# Tuning a minibinder against an ImmA/IrrE metallo-endopeptidase

How do you cover exposed aromatic side chains on β-strands while also satisfying the polar and charged loops around them? That is the problem a 74-residue helical minibinder faces at this site on an ImmA/IrrE family metallo-endopeptidase from Enterococcus.

Target: MLLSDVPAAINKLILQHGTNDPFKIAKKRGIFILYGYFGEEVYGFYTKNHRSKFIHLNAELSYSKSLFVCAHELFHAIFHQNENTAHMSADSFSSTSKIEAQANCGATHLLINGLHLTELYEPTKRDILNYYGLPLEMERYL

Starting binder: MSEVKKKMIELLEKMLKAAKENNYDKQVIELLESLLSMVKNIDDEHFEKFLPAFISIIKDLAEQYPELKEVVEQ

The two are predicted to dock like this:
């Protein structure tokens, strides 16, 4: 998958499930979401066996960060299921690796639903990120 | 492979065996299998970063399931 293909893949995913909420999409796809206390460096990660998929979220994350991390791990669960187990830490937001860049782009595109267009006047990219509570590193995907 | 990673693989294998022998819910067995798979496939650098997360999940399971607590407390 090329990075330029990610937005179309996300639009298709939203249409398929009727929502941009990554928690609802995970539930509809039978992907389990579990919470734990992973310290300050680990935000979340994705694990699987041959049958089931698990998204592990750090229970200490803010709501907006939990939403982004869930969307990021959901992208791995759907589009990277044959890759080695992916992980998310503080370093992942700035990562330019192919796999992580796709997941960050996908999470950004999933969560930006267009509502800001009716509420913000001539927004900058940073205004949009702040509106959705997205990490500033995601500017590159706007 | 680090010695701590090897010991965690052995621990998870024992926990998985105990869970199967005691007929735990399928979701618990699959969770243990998924953790074992991640620990086996993760490189040593990332293993050290994720070690607290793995320990946290293992401790939570041991608190919920007596047979797993016995395995952990060896």
């Amino acid at each position: 998958m090329l990075l330029s293909d990610v937005p179309a893949a996300i639009n298709k995913l939203i249409l398929q499930h009727g929502t941009n909420d990554p928690f609802k999409i995970a539930k509809k796809r039978g992907i389990f979401i579990l919470y734990g206390y992973f310290g300050e460096e680990v935000y979340g990660f994705y694990t699987k066996n041959h049958r089931s998929k698990f998204i592990h979220l750090n229970a200490e994350l803010s709501y907006s960060k939990s939403l982004f991390v869930c969307a990021h791990e959901l992208f791995h669960a759907i589009f990277h299921q044959n890759e080695n187990t992916a992980h998310m830490s503080a370093d992942s937001f700035s990562s330019t690796s192919k796999i992580e860049a796709q997941a960050n782009c996908g999470a950004t595109h999933l969560l930006i639903n267009g509502l800001h267009l009716t509420e913000l006047y001539e927004p900058t990219k940073r205004d949009i990120l702040n509106y959705y509570g997205l990490p500033l590193e995601m500017e590159r995907y706007l | 492979m680090s010695e701590v990673k090897k010991k965690m693989i052995e621990l998870l294998e024992k926990m998985l065996k105990a869970a199967k022998e005691n007929n735990y819910d399928k979701q618990v067995i699959e969770l243990l299998e998924s953790l074992l798979s991640m620990v086996k496939n993760i490189d040593d650098e990332h293993f050290e970063k994720f070690l607290p997360a793995f320990i946290s999940i293992i401790k939570d399971l041991a608190e919920q399931y007596p047979e797993l607590k016995e395995v952990v407390e060896q």

All structures and binding changes here come from computation, with nothing measured at the bench. Substitutions are always in the binder, and each variant is built on and compared with the working design, the best so far.

## L35I, K49R, A53G and I57K

L35 grazes target H56, K49 bonds with target S89 and D91, and A53 and I57 rest against target F38 and F45. With these substitutions, the complex is predicted to form far less readily. No reliable pose emerges. Placing a charge against the aromatic rings is one plausible cause.

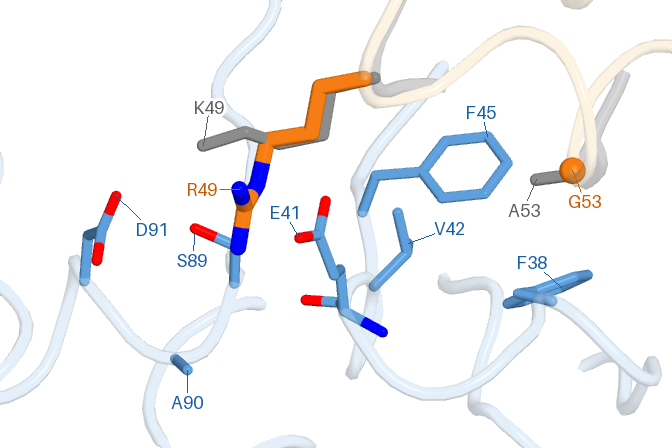
K49R and A53G on the earlier pose near target F38, F45 and D91, with old side chains gray, new ones orange and target residues blue. The close-ups each come from a single predicted structure, whose polar contacts are dashed; the text follows the consensus of the predictions, so the two can differ.

## E30N, E33Y, S37W and K49H

E30 and K49 form salt bridges with target R51 and D91 respectively, E33 hydrogen-bonds to target N49, and S37 brushes target K48. This variant's predicted affinity sinks far below the working design's. Its placement is uncertain, though removing both salt bridges may contribute.

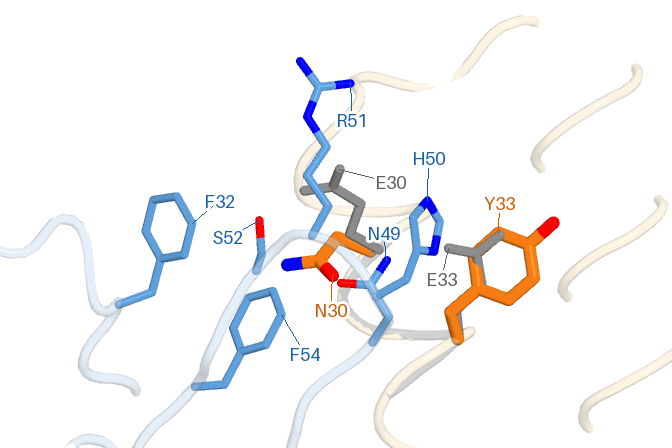
E30N and E33Y on the earlier pose, near target N49 and R51.

## E30D

E30 lies against target N49, R51, S52 and F54, pairing with the arginine and hydrogen-bonding to the serine. If E30D is introduced, binding is expected to improve. Aspartate keeps those contacts and adds a hydrogen bond to target N49. Being one methylene shorter, it probably seats its carboxylate more snugly in this loop. E30D joins the working design.

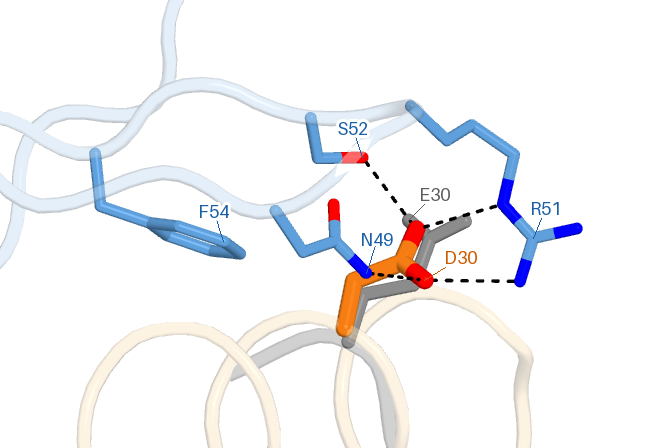
E30D beside target N49, R51, S52 and F54.

## I57W

I57 sits against target F38 and F45. Given I57W, the binder is predicted to bind far worse. Tryptophan keeps only the target F38 contact, the pose shifts, and K26 leaves target R51. The bulky indole seems to push the binder out of position.

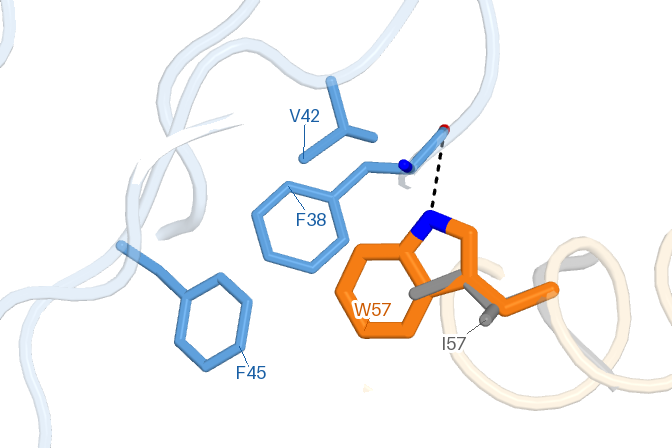
I57W near target F38 and F45, with the old binder laid onto the new pose.

## D30E, L31I, I42M and K49Y

D30 holds the target's R51 loop, and L31 meets target L34 and F54. I42 skims target N84, as K49 now does target E41, V42 and S89. The computed call is that binding is sharply down. There is no dependable pose to inspect, but undoing the favorable aspartate likely explains part of the drop.

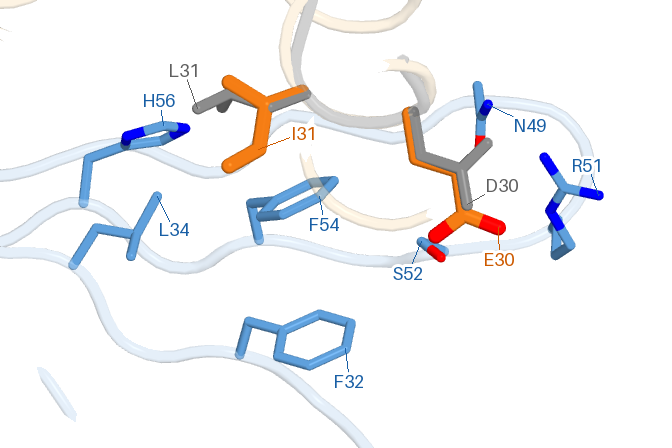
D30E and L31I on the earlier pose, near target L34, R51 and F54.

## I42T, A53D, S56D and D60L

A53 contacts target F38 and F45, and S56 hydrogen-bonds to the backbone of target Y37. I42 and D60 make little or no contact. After these substitutions, the modelled complex forms much less readily. No clear arrangement emerges, perhaps because two carboxylates would have to shed water beside an aromatic patch.

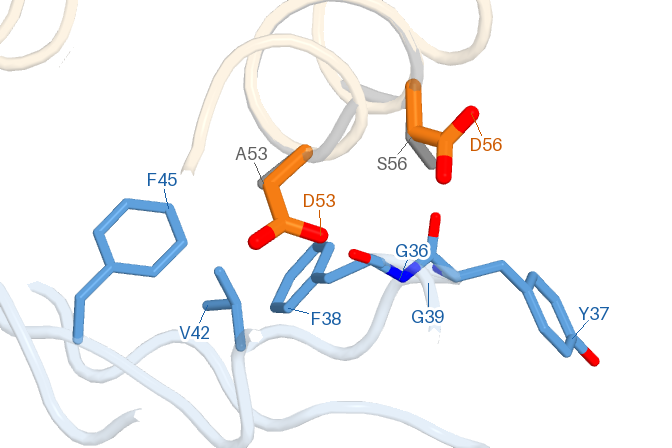
A53D and S56D on the earlier pose, near target Y37, F38 and F45.

## M38H

M38 lies across target F45 and T47. The M38H variant's computed affinity falls well below the working design's. Histidine retains only target T47, and binder F50 loses target V42. Thinner hydrophobic packing may be the cost in this background.

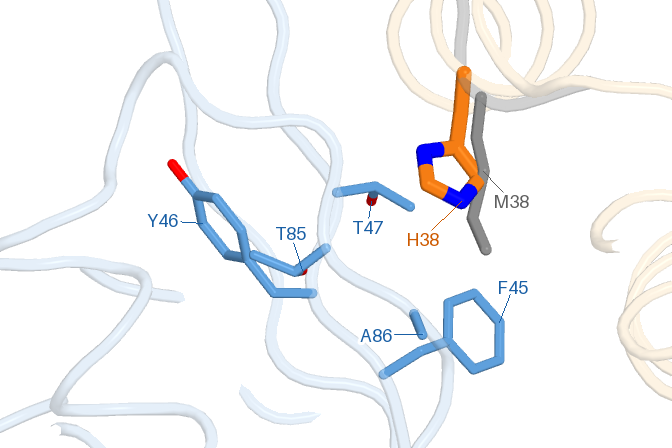
M38H beside target F45 and T47.

## D30Y, E33V, K49L and A53Q

D30 and E33 both bond to target N49, K49 is at the interface's edge, and A53 faces target F38 and F45. If these substitutions go in, binding is expected to weaken greatly. The binder cannot be placed with confidence. Losing the aspartate's bonds and crowding position 53 are both candidate causes.

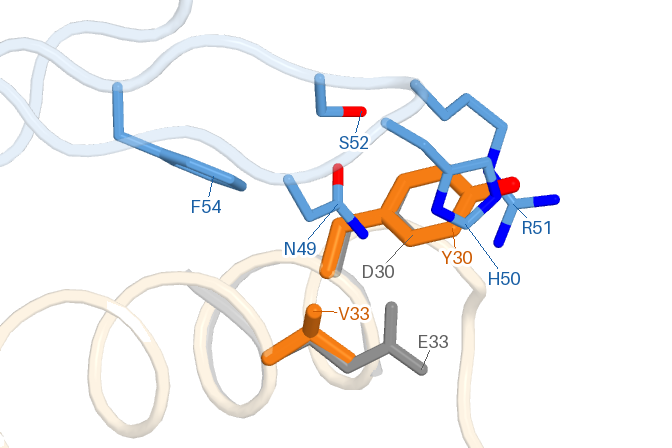
D30Y and E33V on the earlier pose, near target N49, R51 and S52.

## K26Q, Q27F, M38T and I42E

K26 sits against the like-charged target R51, Q27 touches target F32, M38 covers target F45 and T47, and I42 grazes target N84. So altered, the binder is predicted to bind about the same, and the working design stands.

Q26 keeps its contact without the charge, F27 adds target L34 and F54, and S56 gains target F38. Meanwhile T38 loses target F45, and E42 has no steady partner. Gains and losses may cancel.

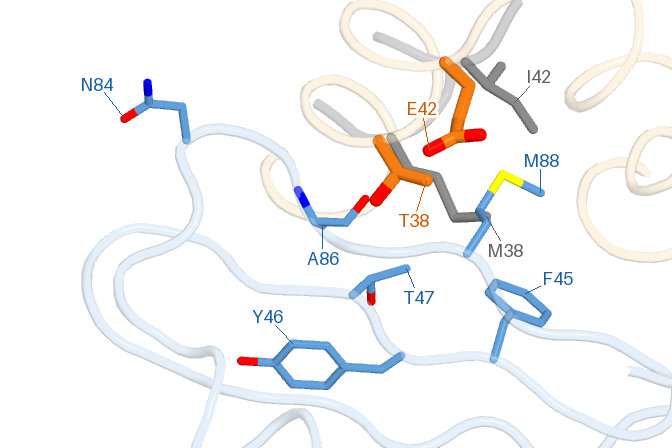
M38T and I42E near target F45, T47 and N84.

## Q27V, M38H, E45K and F50M

Q27 touches target F32, M38 meets target F45 and T47, E45 has no steady contact, and F50 covers target V42, F45 and H87. Here the prediction is that binding is up, and all four carry forward.

V27 adds target F54, and K49 gains target H87. H38 keeps only target T47, M50 keeps target F45 and H87, and K45 stays unengaged. Since M38H alone is strongly unfavorable, its companions apparently offset or change its effect, but none can be credited individually.

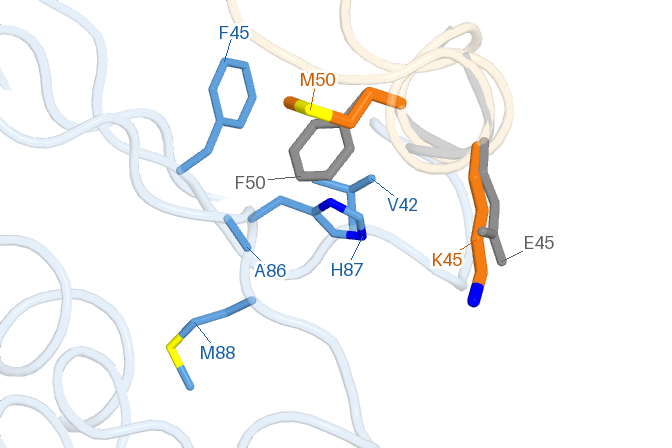
F50M and E45K, with target V42, F45 and H87.

## A53L

A53 now nestles among target F38, V42 and F45. With A53L, the complex is expected to form far less readily. Leucine touches the same residues, and binder H38 even gains target F45, so the contacts do not explain the loss. The space may simply suit a methyl group.

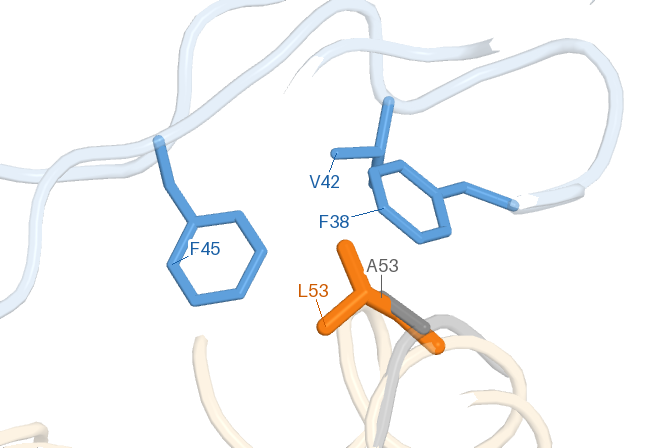
A53L among target F38, V42 and F45.

## D30P, S34D, K49H and A53L

D30 grips the target's R51 loop, S34 hydrogen-bonds to target T47, K49 leans on target E41 and H87, and A53 faces the target's F38 patch. Modelled affinity drops far beneath the working design's. No trustworthy pose results. A53L is already costly alone, and proline may distort the binder's second helix.

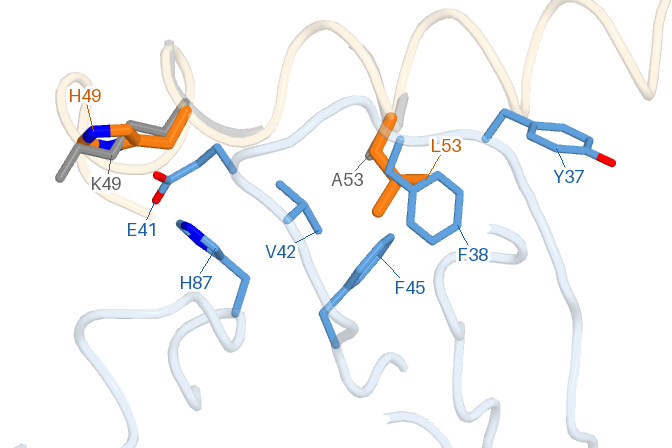
A53L and K49H on the earlier pose, near target F38, E41, F45 and H87.

## H46K, I57V, D60N and P66K

H46 brushes target A86 and H87, I57 contacts target F38 and H56, and D60 and P66 have no steady partners. With these introduced, predicted binding stays about the same, and none is kept. V57 makes only light contacts, N60 grazes target Y35, and neither lysine engages. These positions seem to have some slack.

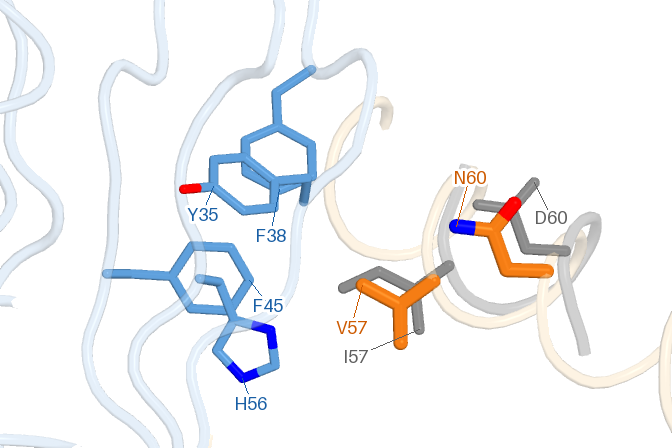
I57V and D60N near target Y35, F38 and H56.

## S34W

S34 hydrogen-bonds to target T47 and fits against target K48 and F54. Given S34W, the binder is expected to bind much worse. It finds no convincing pose, probably because tryptophan removes the hydroxyl and is too large for this close approach of helix and strands.

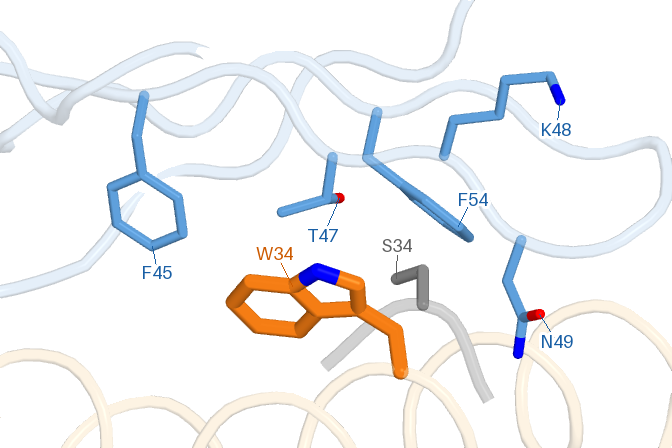
S34W beside target T47, K48 and F54.

## V27Y, L31Y, M50F and I57W

V27 and L31 share target F54, M50 meets target F45 and H87, and I57 meets target F38 and H56. The modelled verdict is that binding is steeply down.

The new rings keep the old partners, with Y31 adding target H56 and W57 adding target F45. However, K49 loses target E41 and A53 loses target F45. The extra bulk may prop the surfaces apart.

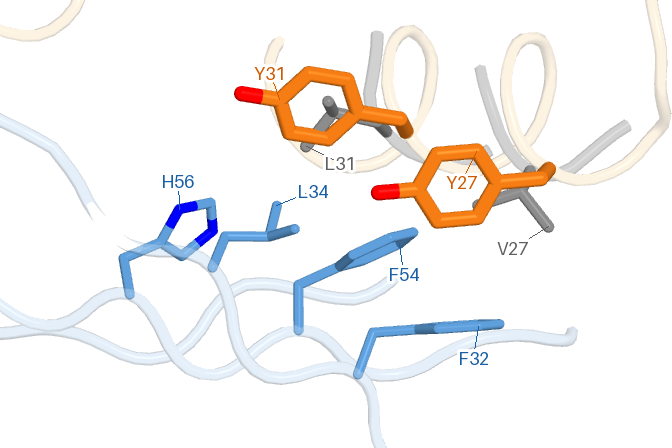
L31Y and V27Y near target F32, L34, F54 and H56.

## M50H

M50 rests on target F45 and H87. If the binder undergoes M50H, the complex is predicted to form less readily. Histidine keeps both partners and hydrogen-bonds to target H87 and the backbone of target A86, while binder H38 and H46 gain packing. These contacts do not account for the decline, though burying a polar ring may cost more than its bonds repay.

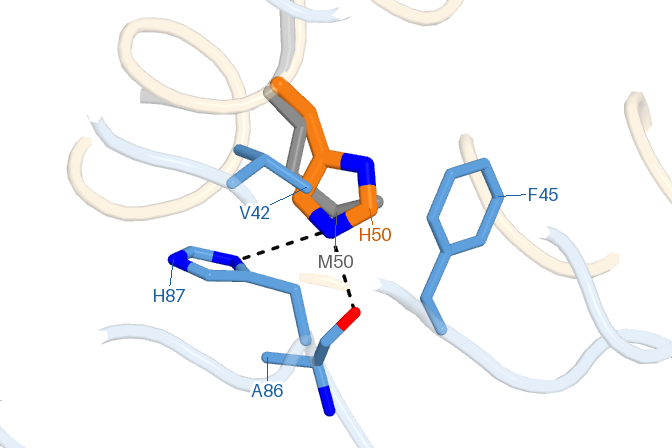
M50H beside target F45, A86 and H87.

## K26Q, V27A, D30L and E33Y

K26, D30 and E33 line the target loop from N49 to S52, while V27 contacts target F32 and F54. This variant's predicted affinity lands far below the working design's.

Q26 and A27 scarcely reach the target. L30 has a backbone hydrogen bond to target N49 but loses the bonds to target R51 and S52, and Y33 touches target N49 without bonding. Dismantling this polar network is a likely contributor.

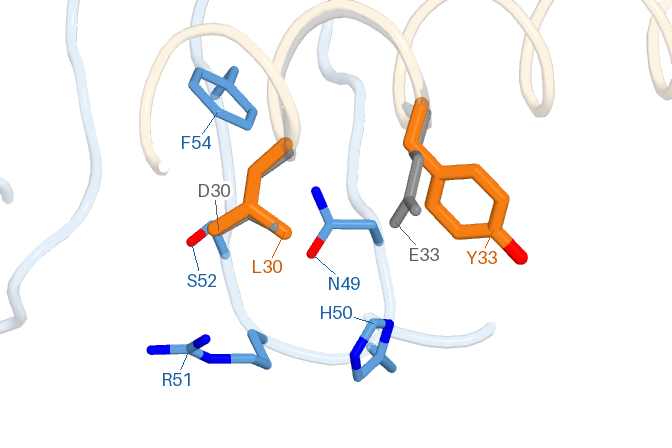
D30L and E33Y near target N49, R51 and S52.

## The design with Q27V, E30D, M38H, E45K and F50M

The best design overall is: MSEVKKKMIELLEKMLKAAKENNYDKVVIDLLESLLSHVKNIDDKHFEKMLPAFISIIKDLAEQYPELKEVVEQ

It is predicted to bind far better than the start, and its interface is modelled with confidence.

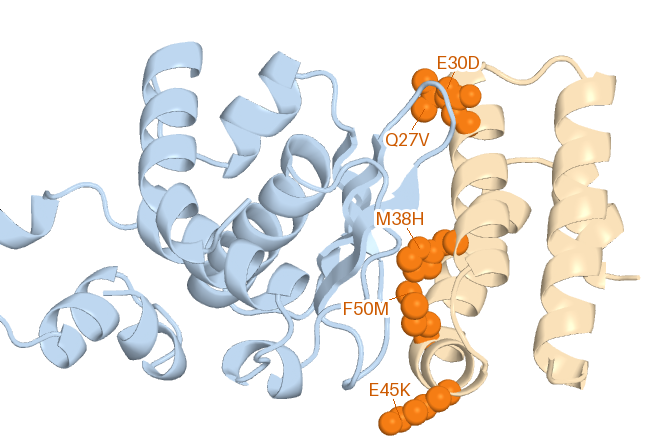
The whole final complex, with the target pale blue, the binder pale orange and side chains that differ from the start as orange spheres.

## What this target wants

The binder's second and third helices carry the interface. On the second, the predictions favor a short carboxylate at position 30 to engage target N49, R51 and S52, the only gain traced to a single substitution. A small hydroxyl at 34 and glutamate at 33 supply further hydrogen bonds, while aliphatic V27 and L31 cover target F32, L34 and F54.

On the third helix, the predictions favor modest nonpolar side chains against the target's F38 and F45 patch: methionine over histidine at 50, alanine at 53, and isoleucine or perhaps valine at 57. Serine at 56 bonds to the target backbone. Histidine at binder position 38 is supported only alongside its companion substitutions.

The predictions argue against bulk at 34, 53 and 57 and, less directly, against charges facing the aromatic patch or losing the acid at 30. Extra contacts alone do not ensure better predicted binding.